The target, a DUF6294 domain-containing protein from Pseudonocardiaceae, presents a site with mixed chemistry. Its strands expose aromatic and aliphatic side chains, while carboxylates and a few basic groups lie close by. A binder must cover the nonpolar surface without leaving charged groups short of partners. All structures here are models, and every gain, loss or lack of effect is estimated by computation rather than measured.

Target sequence: MDPSVIMEAANASAKRLTGWTPWEFTWGLIRKGDCTMFEGAKWTLSPDGTATFDATVTSGEDDDAWVIWHVDLLDANRAILGSLATEHPVGGDWRKFVQNMPSSAERYRFRAWATFDTGLWDDIAHLKMHSSC

Starting binder, a helical minibinder of 84 residues: SRADFLDDLDELFYRMLEDPSPEVEAEVERELDRLVRTRTPRQVRKAIRYLVEEFEYELESPRDRRILRRFLRLLRRADRRARR

Modelled complex:
């Protein structure tokens, strides 16, 4: 079964009530088969409803791809509040982000940009990133 | 590219979700035959796993899950035809 990676906020903000402090959510090493997402994969969320992703990824196979097919925004009780939406949908799905890995000899930088409902900002406590490789 | 292949599979599945008629199913099967011809059996098996992982999580209704199972059967048939 494909494991979902649940990460707590890396920079929980005691200042959420009074200021603009980005939330950084980071993951440790993720391995799926012969694919690796190296430690330090990060979603950074801003109070203005923008989010950015940055990670380094590889595959042991040529002509592969790492797919993030859903990123859930969770409240403190881990109830789903919503999901990140891409500005450039993949296959018509506004919730997917994809990085092609043509060569098994190379590392690829997986970067993505997303948005979310700013009304959720005060309630977001965790992210759940669902991916396949 | 791999991403294009996965995107095309997703699009075909969404077509069946929107209209599971025999006419659409026949079209989907023809497209699946075309898509798998340039793929290895391992690449098709990984794509099946991807589809299961994503859609068993995302699909809520028994109807949609039945359509997924039907779609996967078509994909497996196309793969078998491609191998002879």
């Amino acid at each position: 079964m494909d494991p979902s990676v649940i990460m707590e906020a890396a920079n929980a903000s005691a200042k959420r009530l009074t200021g603009w402090t980005p939330w950084e959510f980071t993951w440790g090493l993720i391995r799926k088969g012969d694919c690796t997402m190296f430690e330090g994969a990060k979603w950074t969320l801003s109070p203005d409803g923008t989010a950015t992703f940055d990670a380094t990824v590889t595959s042991g196979e040529d002509d592969d791809a790492w797919v993030i097919w859903h990123v859930d925004l969770l409240d403190a009780n881990r109830a789903i509040l919503g999901s990140l939406a891409t500005e450039h949908p993949v296959g018509g799905d506004w919730r997917k982000f994809v990085q092609n890995m043509p060569s098994s000899a190379e590392r690829y930088r997986f970067r993505a940009w997303a948005t979310f409902d700013t009304g959720l900002w005060d309630d977001i406590a965790h992210l759940k990133m669902h991916s396949s490789c | 590219s791999r991403a294009d292949f996965l995107d095309d599979l997703d699009e075909l599945f969404y077509r069946m979700l929107e209209d599971p008629s025999p006419e659409v199913e026949a079209e989907v099967e023809r497209e699946l035959d075309r898509l798998v011809r340039t793929r290895t059996p391992r690449q098709v098996r990984k794509a099946i796993r991807y589809l299961v992982e994503e859609f068993e999580y995302e699909l809520e209704s028994p109807r949609d899950r039945r359509i997924l199972r039907r779609f996967l059967r078509l994909l497996r048939r196309a793969d078998r035809r491609a191998r002879r």

The binder meets the site mainly through helices 1 and 3. Each candidate is made from the running best and compared with it.

## Candidate 1: position 10

The binder substitution D10→N is strongly disfavored by the calculation. In helix 1, D10 forms a salt bridge with target K96. Asparagine keeps the size but removes the charge, suggesting that the ion pair matters, although the candidate yields no reliable bound model to inspect.

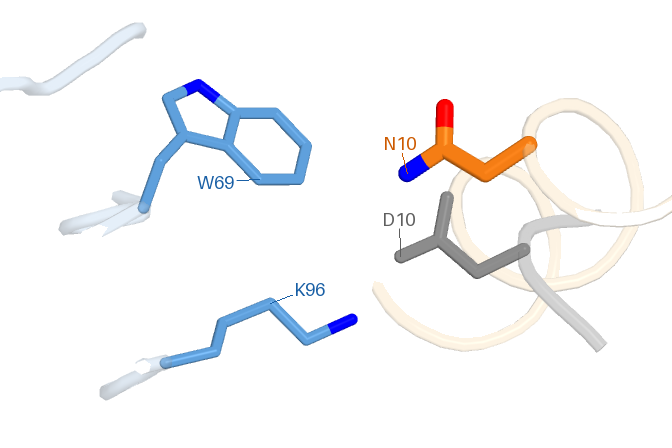
D10→N beside target W69 and K96, with the old side chain gray, the new one orange and target residues blue. In every panel, a dashed line is a polar contact in that particular model; the discussion ignores those that don't recur across predictions.

## Candidate 2: positions 3 and 46

With A3→N and K46→H, the design ranks far lower. Binder A3 rests against target V98 and hydrogen-bonds through its backbone to N100, while K46, in helix 3, pairs with target E61 and D64. Added bulk or lost charge could be responsible, but the new binding geometry is too uncertain to say.

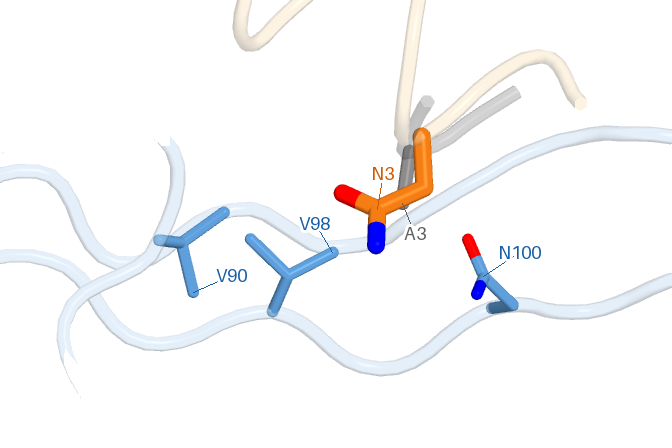
A3→N near target V90, V98 and N100.

## Candidate 3: positions 54 and 57

Together, E54→R and Y57→L are predicted to stabilize the complex. Both helix 3 positions touch target W69 before and after. Arginine turns a like-charge encounter with target D93 into a salt bridge, though it now faces the positive K96, a former partner. Leucine gives up tyrosine's hydrogen bonds to target D72 and H130. The charge reversal plausibly drives the gain but is not isolated. This pair becomes the running best.

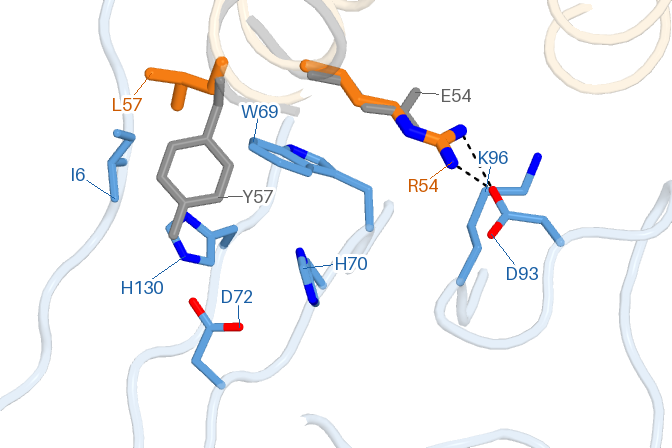
Y57→L and E54→R among target W69, D72, D93, K96 and H130.

## Candidate 4: positions 2 and 54

The calculation disfavors R2→H with R54→M. Histidine, at the start of helix 1, touches target D63 and D64 rather than D64 and A65. Methionine retains contact with target W69 but cannot form a salt bridge with D93, a possible source of the loss.

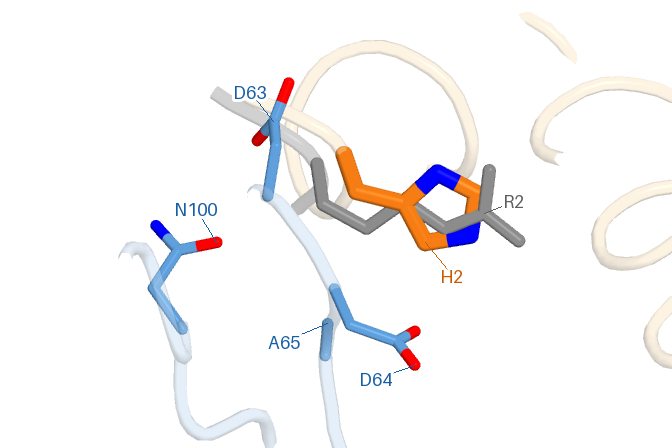
R2→H near target D63, D64 and A65.

## Candidate 5: positions 2 and 57

Combining R2→M with L57→Y gives a design that ranks higher. Methionine lies against target D64 and A65, as arginine did, and its backbone hydrogen-bonds to D63. The restored tyrosine spans target W69, H70 and H130 and regains hydrogen bonds to D72 and H130, which leucine cannot make. Either change may contribute, and both enter the running best alongside R54.

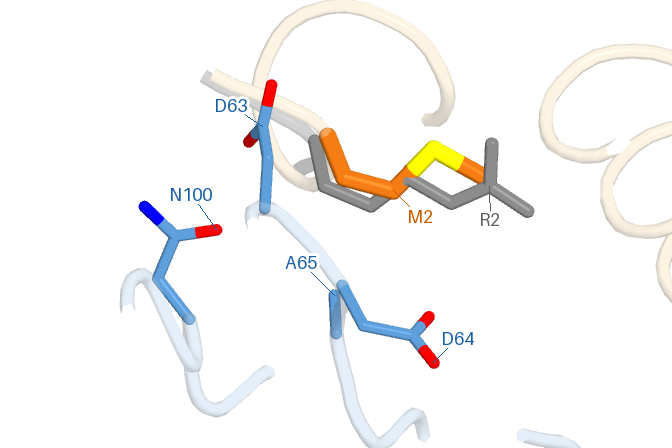
R2→M near target D63, D64 and A65.

## Candidate 6: positions 42 and 54

R42→Y with R54→H is predicted to destabilize the complex greatly. Tyrosine still touches target E61 and histidine still touches W69, but the salt bridges from binder position 42 to D34 and E61, and from 54 to D93, disappear. Contact without charge appears insufficient at one or both positions.

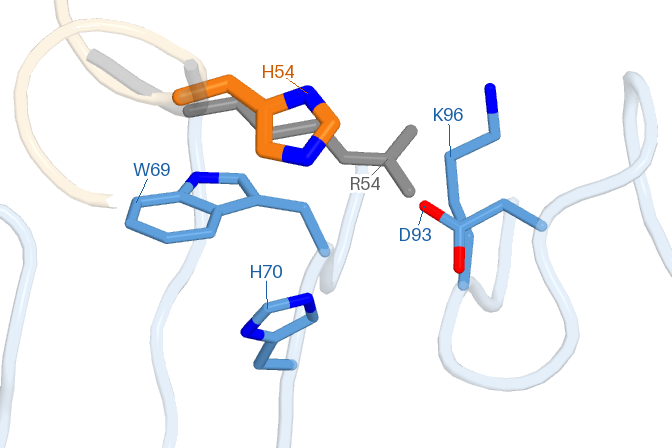
R54→H beside target W69, D93 and K96.

## Candidate 7: positions 10 and 14

The helix 1 pair D10→S and Y14→L ranks lower. Binder D10 bridges to target K96 and Y14 leans against target D93, whereas neither smaller replacement keeps a lasting contact. Serine removes a like-charge encounter with D93, but any relief evidently fails to cover the losses.

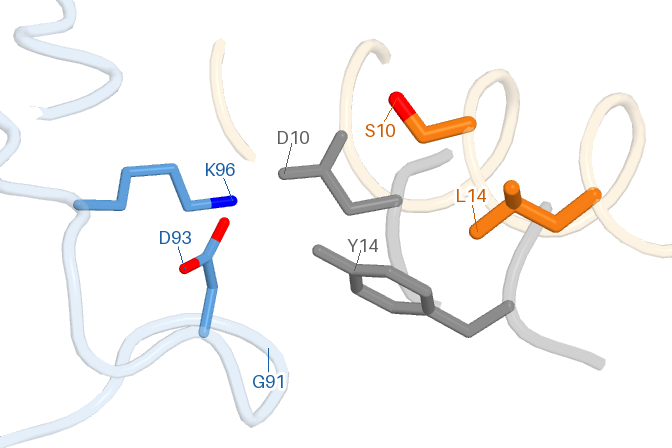
D10→S and Y14→L near target G91, D93 and K96.

## Candidate 8: positions 43 and 46

Q43→E with K46→R is disfavored by the calculation. Glutamate replaces a hydrogen bond to the backbone of target D63 with a negative charge near its carboxylate. Arginine keeps the salt bridge to target D64 and adds hydrogen bonds to A65 and S132, but loses D34 and E61. Both changes may weaken the match to this acidic patch.

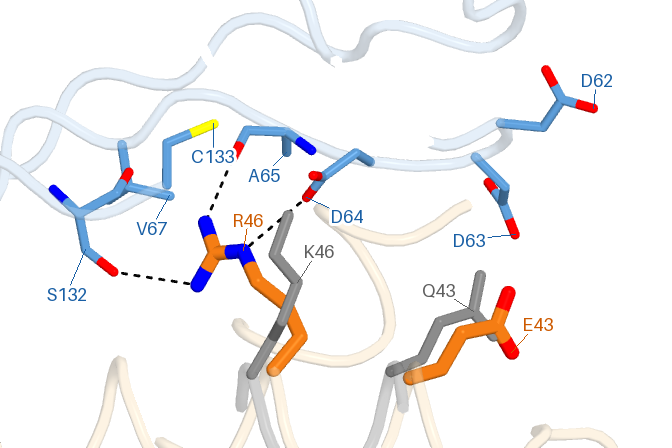
K46→R and Q43→E among target D63, D64, A65 and S132.

## Candidate 9: position 7

D7→Q leaves the ranking essentially unchanged. The binder's salt bridge to target K96 becomes a hydrogen bond, and glutamine also touches V90 and hydrogen-bonds to its backbone. These exchanges seem to balance, and the running best keeps D7.

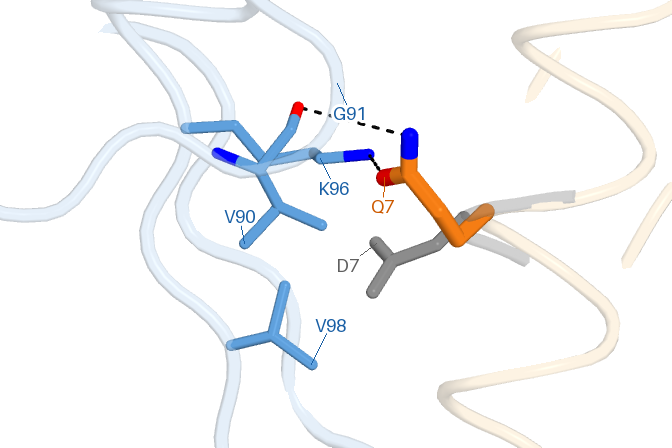
D7→Q near target V90 and K96.

## Candidate 10: position 6

L6→F is predicted to destabilize the complex. Leucine only grazes target A65, V67 and K96. Phenylalanine settles against V67, but binder M2 loses its contacts with target D63 and A65, suggesting that the larger ring disturbs the seating of helix 1.

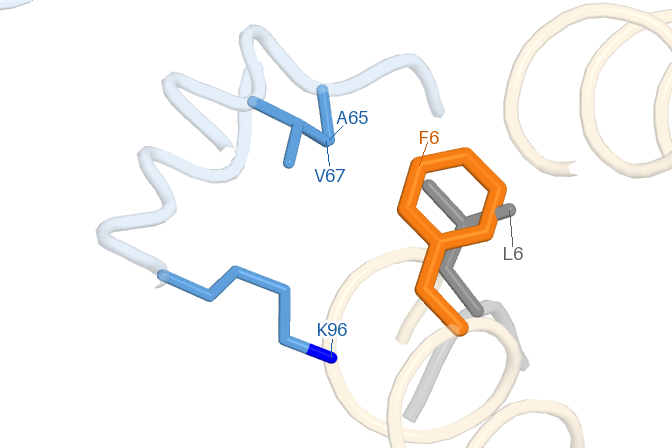
L6→F near target A65, V67 and K96.

## Candidate 11: positions 42 and 54

The calculation heavily disfavors R42→M with R54→D. Contacts with target E61 and W69 survive, but the salt bridges of both arginines are gone. The binder shifts, and its M2 and A3 lose their backbone hydrogen bonds. Removing positive charge opposite two acidic regions is a likely cause.

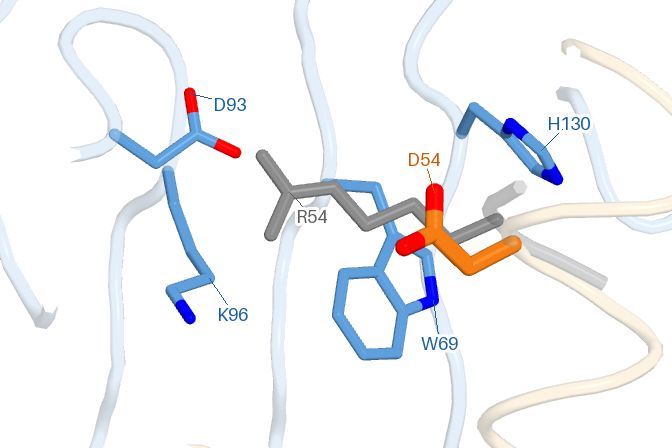
R54→D beside target W69, D93 and K96.

## Candidate 12: position 3

On its own, A3→V ranks far lower. Valine still touches target V98, but the hydrogen bond to N100 breaks, the binder moves, and its M2 leaves target D63, D64 and A65. The position apparently has little room beyond a methyl group, which would also fit the result with asparagine.

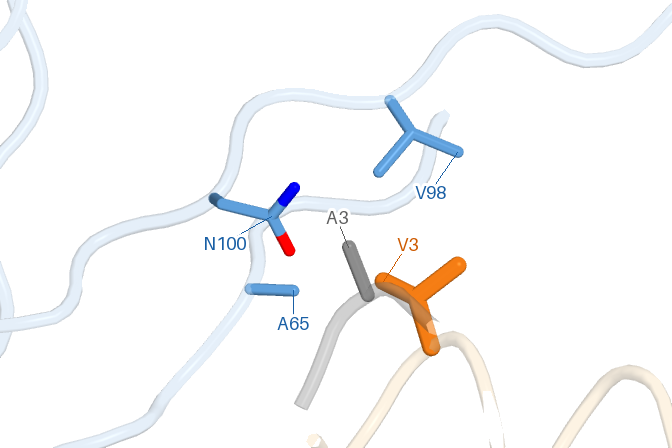
A3→V near target A65, V98 and N100.

## Candidate 13: positions 39 and 57

R39→W with Y57→K is predicted to weaken the complex. In the binder's loop, tryptophan only brushes target D63, with which arginine formed a salt bridge. Lysine keeps contact with target W69 and finds target D2, but abandons H70, D72 and H130. The new ion pair seems a poor exchange for the combined losses.

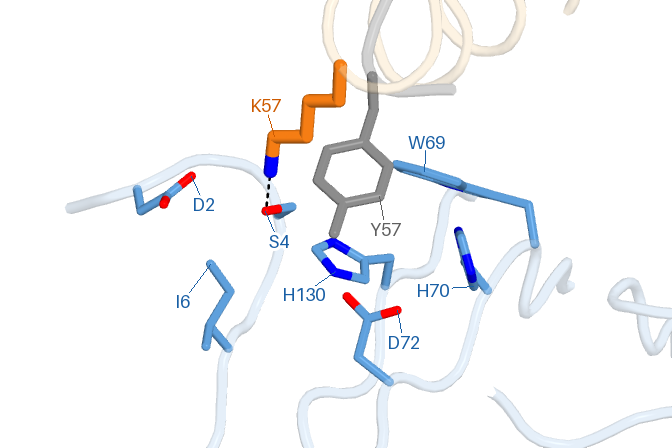
Y57→K among target D2, W69, H70, D72 and H130.

## Candidate 14: position 54

A large destabilization is predicted for R54→I. Isoleucine touches target W69 but offers D93 no charge, and binder Y14 also loses contact with D93. This single substitution suggests that nonpolar contact alone is inadequate here, although isoleucine's branched shape may add to the cost.

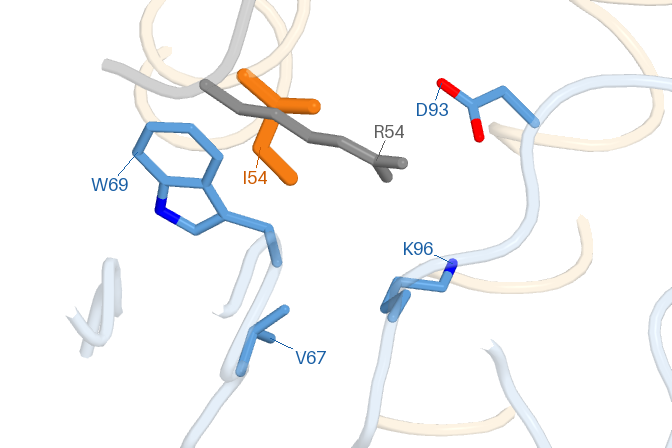
R54→I beside target W69, D93 and K96.

## Candidate 15: position 46

The charge reversal K46→E ranks lower. Lysine pairs with target D34, E61 and D64, whereas glutamate loses these partners and sits near the like-charged D64. Electrostatic mismatch is the simplest explanation.

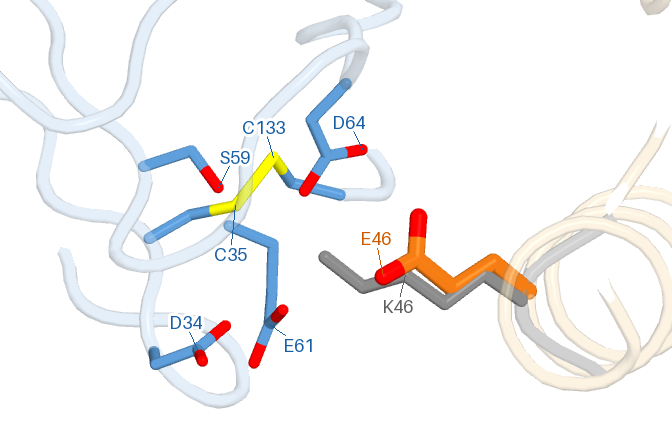
K46→E among target D34, E61 and D64.

## Candidate 16: position 54

R54→K is favored by the calculation. Lysine preserves the contact with target W69 and the salt bridge to D93, and remains near K96. Binder D7 and E11 now touch target G91, and Y14 shifts its packing from D93 to G92. The slimmer cation may let helix 1 settle against this loop, though the unchanged contacts at 54 do not themselves explain the gain. K54 joins the running best.

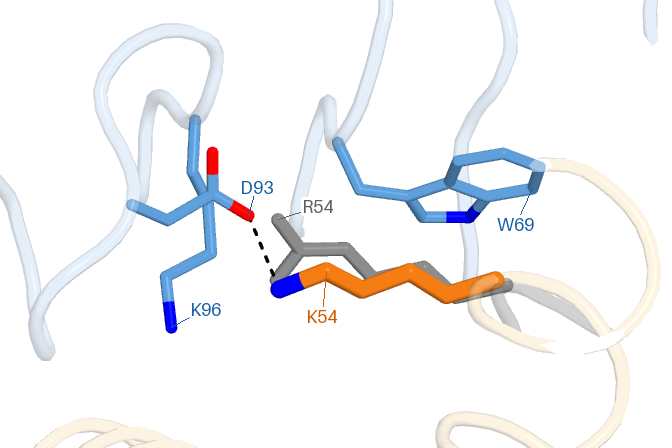
R54→K beside target W69, D93 and K96.

## Candidate 17: positions 39 and 43

With R39→E and Q43→S, the design ranks much lower. Arginine's salt bridge and glutamine's hydrogen bonds all converge on target D63, and neither replacement holds a contact. Binder M2 loses D63 as well, suggesting that this aspartate anchors both helices.

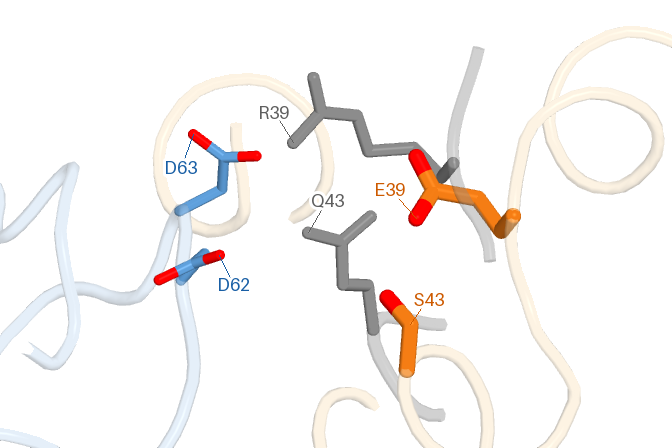
Q43→S and R39→E near target D62 and D63.

## Candidate 18: positions 54 and 58

K54→Q with E58→D is strongly disfavored. Glutamine stays against target W69 but loses the salt bridge to D93, while aspartate keeps the hydrogen bond to target H70. The missing charge at 54 is a plausible cause, though the shorter acid may contribute.

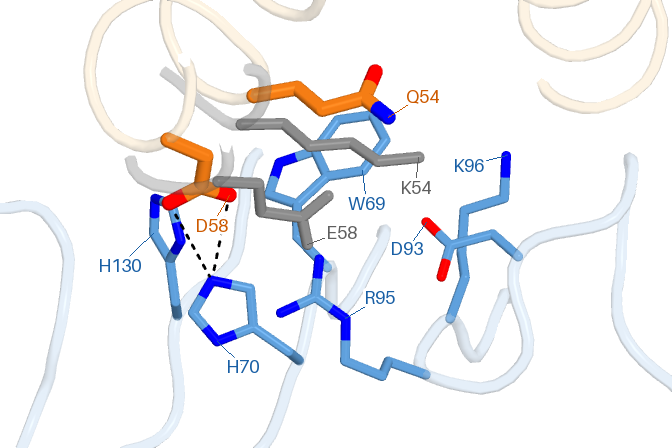
E58→D and K54→Q among target W69, H70 and D93.

## Candidate 19: position 58

E58→D alone is predicted to destabilize the complex. Aspartate retains the hydrogen bond to target H70, stays near D93 and even gains a salt bridge with R95, so the contacts do not explain the decline. The loss is smaller than in candidate 18, implying that K54→Q adds its own penalty.

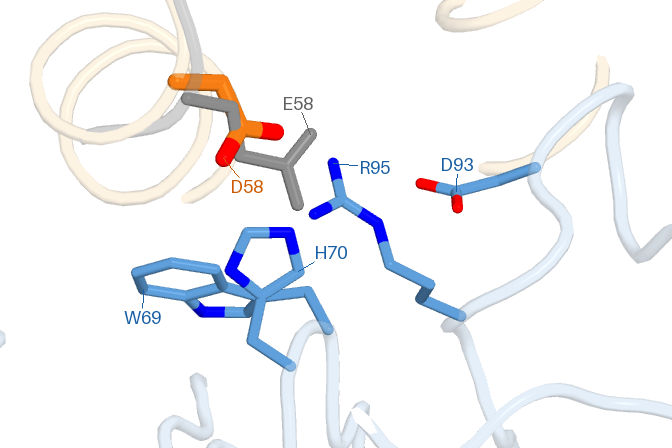
E58→D among target H70, D93 and R95.

## What the site favors

The overall best is candidate 16, which carries R2→M and E54→K relative to the start. It ranks far above the starting design, and its interface is predicted with confidence.

Final binder: SMADFLDDLDELFYRMLEDPSPEVEAEVERELDRLVRTRTPRQVRKAIRYLVEKFEYELESPRDRRILRRFLRLLRRADRRARR

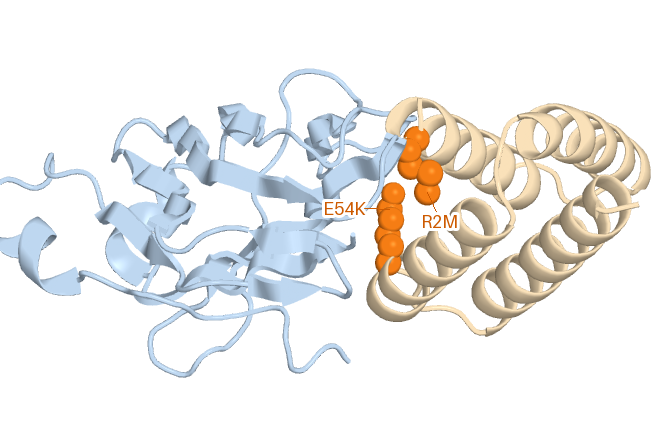
The final complex, with the target pale blue, the binder pale orange and side chains that differ from the start as orange spheres.

The predictions favor a long, positive side chain at binder position 54, preferably lysine, that lies against target W69 and pairs with D93. Next to it, the best design uses Y57 to reach target W69, H70, D72 and H130, and Y50 to cover target V67 and W69. Glutamate is preferred to aspartate at 58. The target's acidic patch of D34, E61, D63 and D64 is best met by binder R39, R42 and K46, with Q43 supplying hydrogen bonds, although only position 46 is varied alone.

Along helix 1, the predictions favor a small alanine at 3 and an acid at 10 facing target K96. M2 and Y14 are part of the best interface, and position 7 accepts aspartate or glutamine. The changes to avoid are added bulk at 3 or 6, negative charge facing the acidic patch, and a neutral or acidic residue at 54.